Tuning a minibinder against a phage tail fiber protein

The surface covered by the binder, on a phage tail fiber protein from an unclassified Halorhodospira, combined a helix, nearby loops and a strand near the C-terminus. It offered exposed nonpolar side chains alongside charged groups and open backbone. The structures and binding effects described here are computational predictions that only experiments could confirm.

Target sequence: MSGFSDHSRDMALNHVFRNGNCYVAVFNGTSEVSASGYARKPVTFSAPESAPGGGRRVRNSSAVEFDEPQANWGTVDAAAIYDSETGGNRLSEIIPLEEPREVPAGDQAIRFPAGDLSMEID

Starting binder, 70 residues: SLAKPEGEEEVLVRFTRKEAEAFARESPKFRRLYEEGLRRMREEGEEGDEVEIEMPFSMYLLVKALLELQ

The binder's N-terminal loop ran along target residues E93 to E98, its first helix met target F4, and its third helix lay against the target helix bearing A12 and H15. Each variant was made from the running best, initially the starting design, and compared with it. All mutations were in the binder.

The first variant was E9->L + E26->I. Binder E9 had formed a salt bridge with target R90 and a backbone hydrogen bond with E93, while binder E26 rested against target F4. The modelled interface deteriorated. Isoleucine still reached F4, but leucine kept only packing against E93. Losing the charge pair was a plausible cause, although some packing elsewhere also disappeared.

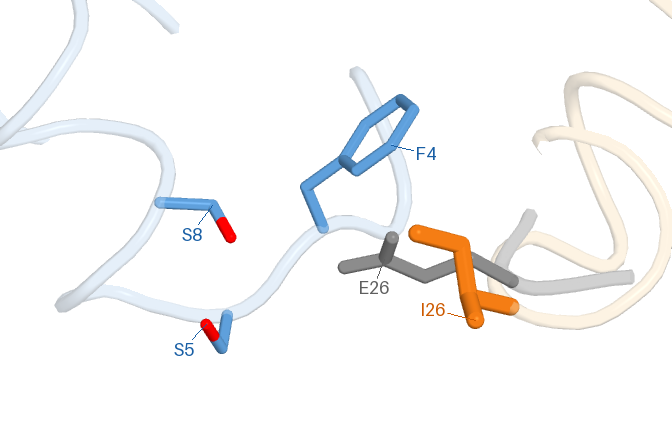
E26->I beside target F4, S5 and S8, with the old side chain gray, the new one orange and target residues blue. Each close-up shows one of several predicted models, with close polar atoms joined by dashes; the text goes by what most predictions agree on, which may be fewer bonds.

In L2->H + S58->Y + M59->T, binder L2 had nestled against target I95 and L117, S58 had grazed target E120 and I121, and M59 had no lasting partner. The calculation disfavored the combination. Histidine shifted to target E98 and the D116 backbone, tyrosine hydrogen-bonded to the target E93 backbone, and threonine made no steady contact. The new polar bonds apparently did not repay the loss of leucine's nonpolar packing.

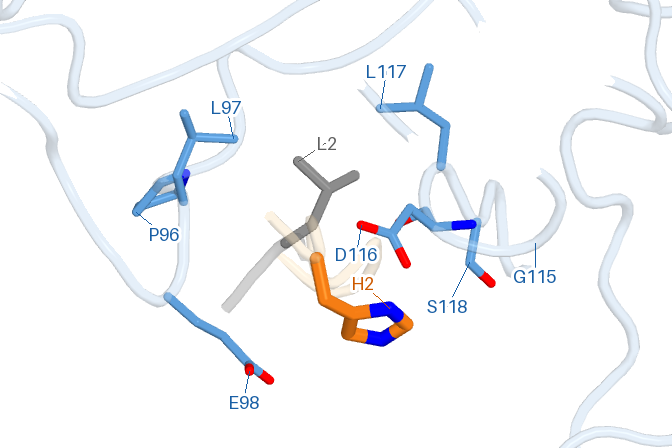
L2->H with target P96 to E98 and G115 to S118.

L2->A + E26->S shortened the side chains that met target I95 and L117, and target F4, respectively. The modelled interface deteriorated. Serine still touched F4, but alanine only brushed the surface that leucine had covered. A methyl group was probably too small for that patch, though the serine may have contributed.

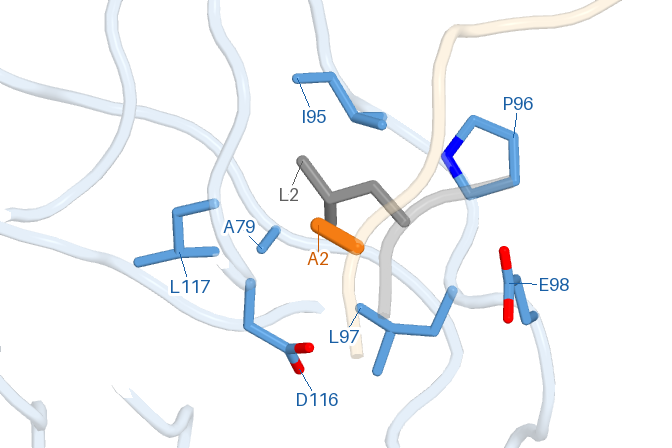
L2->A with target A79, I95 to E98, D116 and L117.

M59->W + L61->V changed a residue with no steady contact and a leucine spanning target V16, F17 and I121. This pair was disfavored by the calculation. Tryptophan found target S2, while valine retained only V16, suggesting that position 61 needed leucine's reach to cover the hydrophobic cluster.

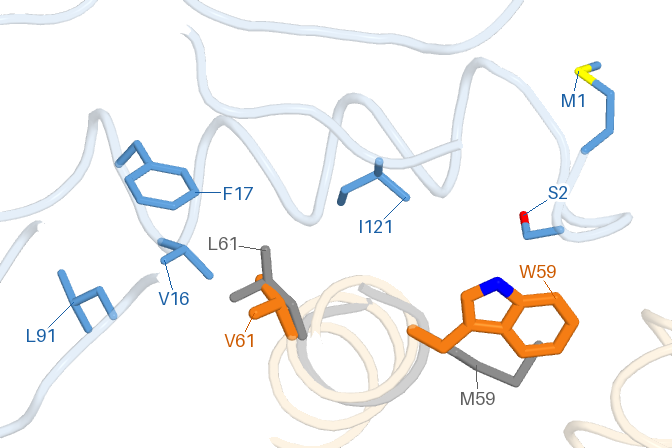
L61->V and M59->W with target M1, S2, V16, F17, L91 and I121.

Binder F57 lay across target L91, S92 and E93, and F57->N + M59->F replaced it together with the noncontacting methionine. The modelled interface deteriorated sharply, and the binder could no longer be placed reliably. Exchanging a broad ring for a small polar amide may have removed an important support, but there were no dependable contacts to check this against.

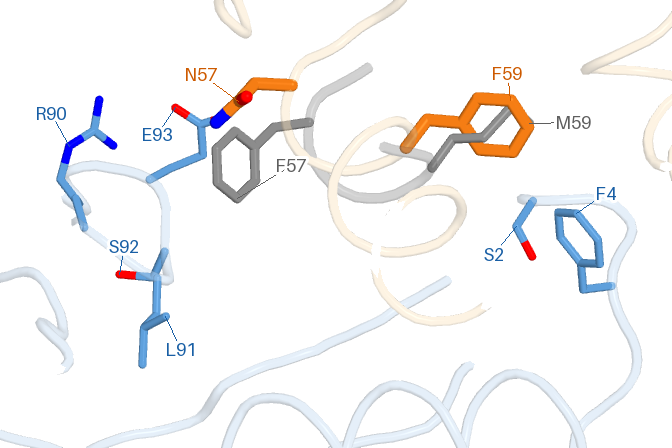
F57->N and M59->F with target S2, F4 and R90 to E93.

L61->F + A65->Q enlarged two residues of the third helix, the leucine on target V16, F17 and I121 and the alanine on target A12 and H15. The calculation disfavored the result. Both kept their partners, and glutamine added V16, but binder E9 lost its salt bridge and binder F57 slipped off target L91 and S92. The extra bulk may have nudged the binder out of position.

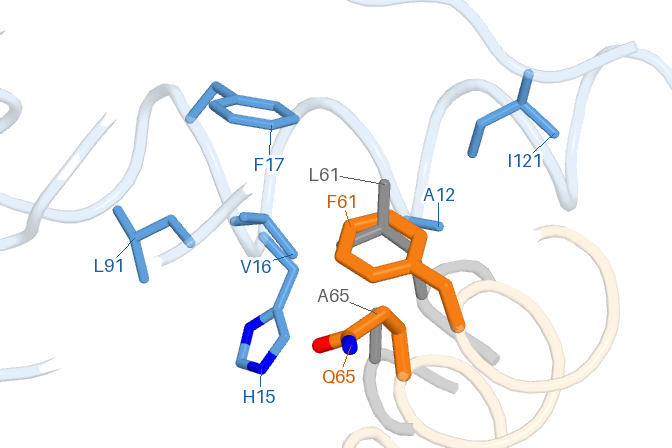
L61->F and A65->Q with target A12, H15, V16, F17, L91 and I121.

Next came E26->L + K29->Y + L69->S. Binder E26 had touched target F4, K29 had skimmed target M1 and S2, and L69 had covered target M11 and H15. The variant was strongly disfavored, and its binding position was uncertain. Serine would offer far less nonpolar surface than leucine at position 69, a possible explanation that could not be separated from the other mutations.

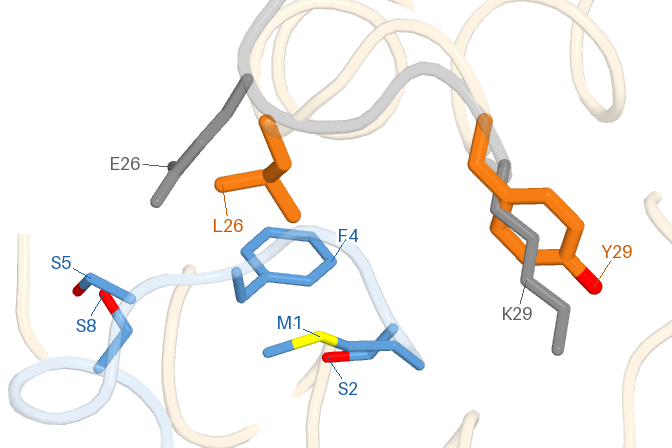
K29->Y and E26->L, superimposed on the earlier design's pose, with target M1, S2, F4, S5 and S8.

S1->K + F57->H + L69->I altered three separate sites. Binder S1 had hydrogen-bonded to target E98 and D116, F57 had covered target L91 to E93, and L69 had met target M11 and H15. The modelled interface deteriorated. Isoleucine preserved its contacts, but lysine lost the D116 hydrogen bond without gaining a salt bridge, and histidine lost L91. A smaller, more polar ring probably suited that leucine less well.

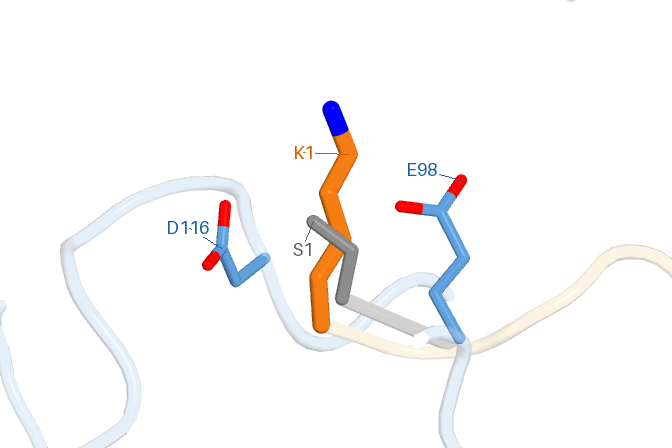
S1->K with target E98 and D116.

In A3->W + M59->F, the methionine had no steady partner, whereas binder A3 had sat against target P96 and E98, sharing a backbone hydrogen bond with P96. The calculation disfavored these substitutions. Phenylalanine reached target S2 and F4, while tryptophan lay elsewhere, against target I95 and S118 to E120, without the backbone bond. The large ring seemed incompatible with the loop's original placement.

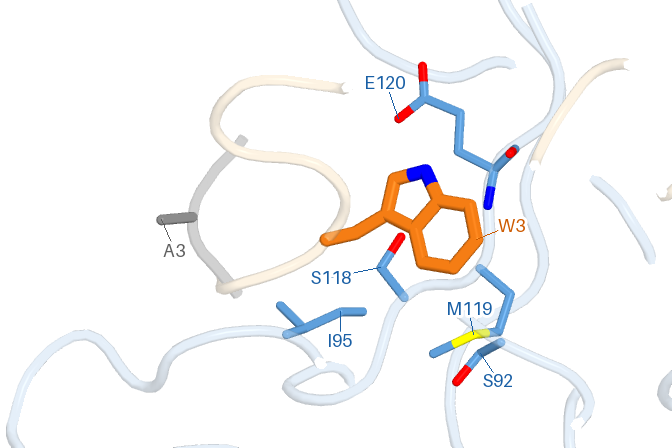
A3->W with target S92, I95 and S118 to E120, the old binder superimposed on the new pose.

L2->N + E9->Y + L66->Y replaced the leucine on target I95 and L117, the glutamate paired with target R90, and the leucine on target F4 and S8. A large deterioration of the modelled interface followed, leaving no trustworthy arrangement of the two chains. Giving up both a nonpolar anchor and a charge pair could account for it, so little could be concluded about the tyrosine at position 66.

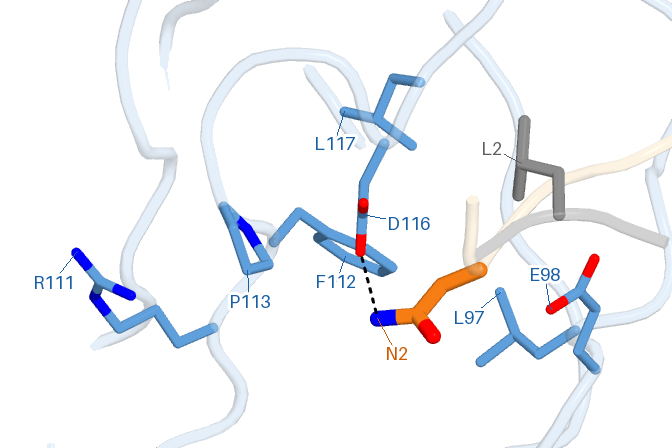
L2->N with target L97, E98, R111 to P113, D116 and L117.

The next variant was K4->V + S58->Y + L61->A. Binder K4 had no persistent contact, S58 lay at the edge of target E120 and I121, and L61 covered target V16, F17 and I121. The calculation strongly disfavored it and found no convincing placement. Alanine would leave that cluster largely uncovered, in keeping with the contacts lost by valine, although the other mutations could have added to the effect.

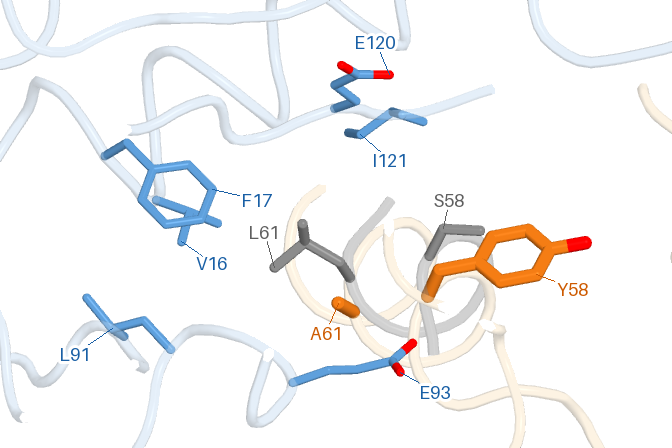
L61->A and S58->Y with target V16, F17, L91, E93, E120 and I121.

Binder S27 had hydrogen-bonded to the target S2 backbone and touched G3 and F4. S27->I + K29->I + L69->N replaced it, the lysine near target M1 and S2, and the leucine on target M11 and H15. The modelled interface deteriorated greatly, with the binder's position unresolved. Isoleucine could not supply serine's side-chain hydrogen bond, and a polar residue again stood at position 69; either might have mattered.

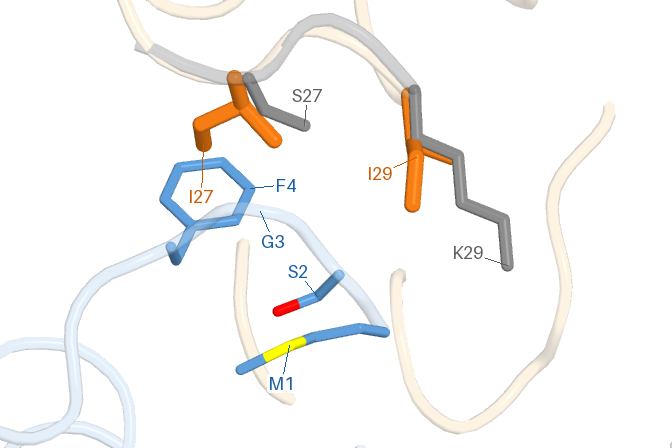
S27->I and K29->I, superimposed on the earlier design's pose, with target M1 to F4.

P5->K + E8->S changed the binder's N-terminal loop, where P5 had rested on target P96 and E8 had lain close to the similarly charged target E93. The modelled interface improved. Lysine touched both E93 and P96, serine hydrogen-bonded to E93, and binder L62 gained target A12. Removing a negative charge and adding a positive one probably suited this acidic spot, though the two effects were not separated. This variant became the running best.

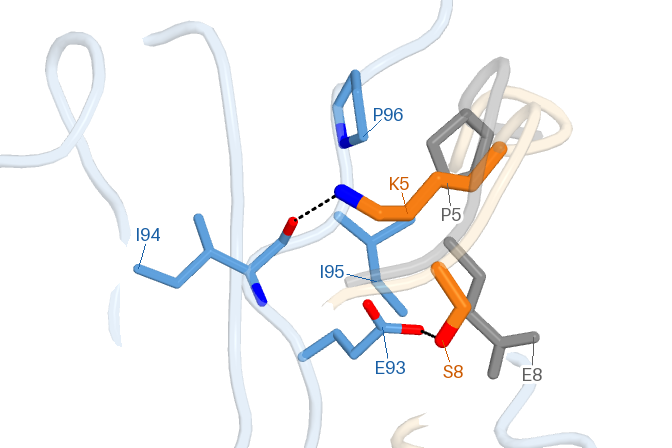
P5->K and E8->S with target E93 to P96.

E9->Q + S58->I was made on this new background. Binder E9 had paired with target R90 while also lying near the negative E93, and S58 had grazed target I121 and D122. The variant was disfavored by the calculation. Glutamine kept the backbone hydrogen bond to E93 but lost the salt bridge, even as isoleucine packed against I121 and binder K5 paired with E93. The attraction to R90 seemed worth more than relief from the neighboring like charge.

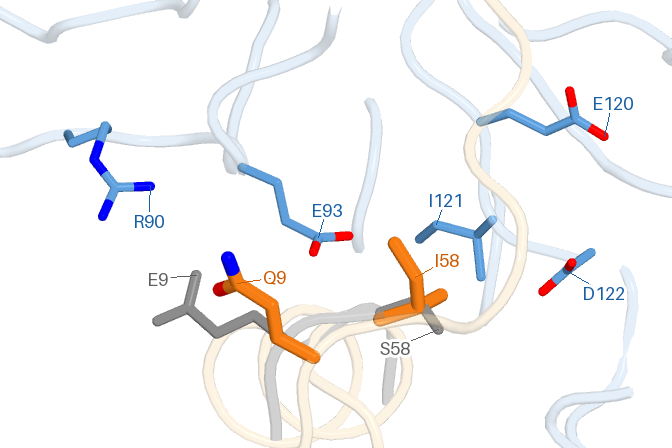
S58->I and E9->Q with target R90, E93 and E120 to D122.

In A3->R + S8->D + K29->E, binder A3 had contacted target P96 and E98, binder S8 had hydrogen-bonded to target E93, and K29 had lightly touched target M1 and S2. The modelled interface deteriorated. Arginine kept the backbone bond to P96 but no longer packed on it, aspartate lost the bond to E93, and glutamate only brushed S2. Restoring a negative charge near E93 was a likely liability.

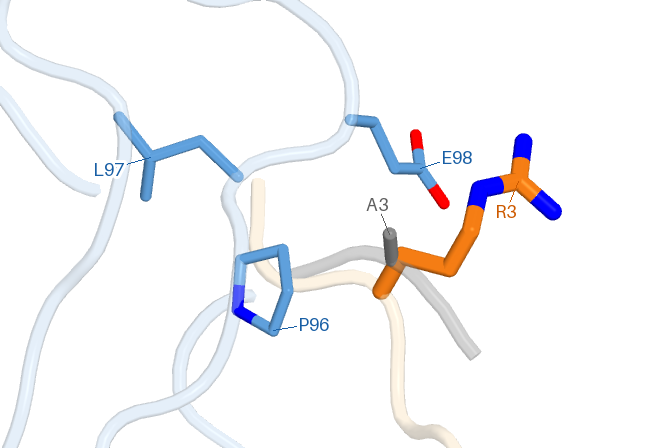
A3->R with target P96, L97 and E98.

E26->M + L62->I + L66->F changed three residues around target F4. Besides touching that ring, binder E26 now hydrogen-bonded to target S8, L62 met target R9, A12 and I121, and L66 met target S8. The calculation favored the combination. Methionine stayed on F4, isoleucine kept all its partners except R9, and phenylalanine traded F4 for target M11. Binder A65 also gained M11 and binder S58 settled on I121, although binder S8 lost its bond to E93. A better nonpolar fit probably explained the gain, which could not be assigned to any single mutation. All three were carried into the running best.

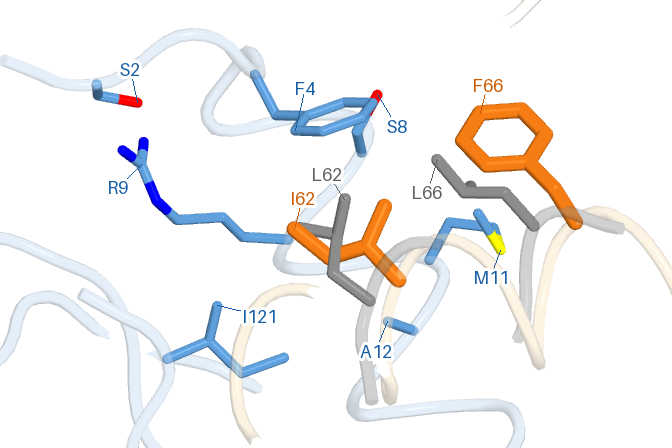
L62->I and L66->F with target S2, F4, S8, R9, M11, A12 and I121.

L2->A + A3->R + E68->K replaced the residues on target I95 and L117 and on target P96 and E98, plus a glutamate hydrogen-bonded to target H15. The modelled interface deteriorated markedly. Neither loop residue held a steady contact, and lysine touched H15 without the hydrogen bond. Binder S1 also lost its bond to target D116, S58 its bond to D122, and L61 its contact with F17. The N-terminal loop appeared to have come away from the target.

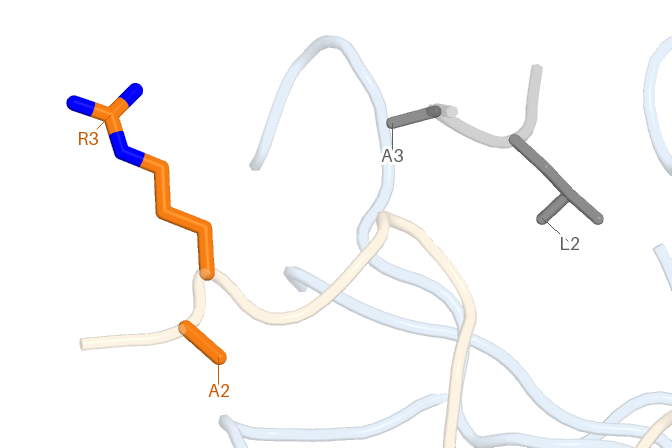
L2->A and A3->R, with the old binder superimposed on the new pose and no target residues drawn.

The best design overall therefore carried P5->K + E8->S + E26->M + L62->I + L66->F. The calculation strongly favored it over the starting design and modelled its interface with confidence.

Final binder sequence: SLAKKEGSEEVLVRFTRKEAEAFARMSPKFRRLYEEGLRRMREEGEEGDEVEIEMPFSMYLIVKAFLELQ

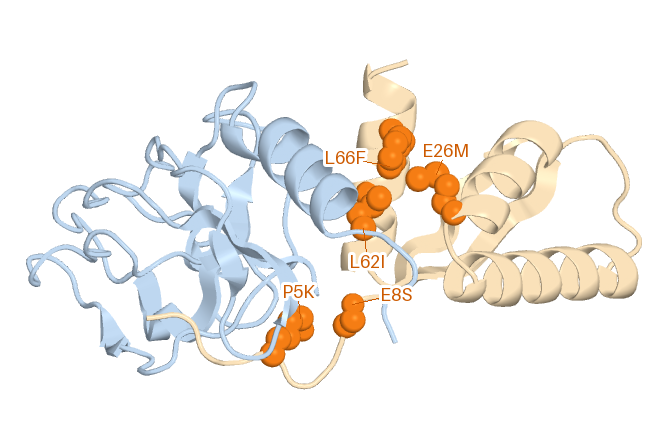
The whole final complex, with the target pale blue, the binder pale orange and side chains that differ from the start shown as orange spheres.

Taken together, the predictions favored a closely fitted nonpolar face on the binder's third helix: F57 over target L91 to E93, L61 across target V16, F17 and I121, I62 and a small A65 against target A12, and F66 and L69 on target M11. Binder F23, M26 and S27 joined I62 around target F4. In the N-terminal loop, they favored leucine at position 2 for target I95 and L117, and alanine at position 3 with its backbone bonded to target P96. The preferred polar pattern was glutamate at 9 for target R90, glutamate at 68 for target H15, and lysine at 5 with a neutral serine at 8 near target E93.

Because every variant combined mutations, these preferences remained inferences. The predictions argued against smaller or polar replacements at binder positions 2, 57, 61 and 69, added bulk at 3, 61 and 65, loss of the charge at 9, and an acidic residue at 8. New contacts from positions 58 or 59 never made up for the losses that accompanied them.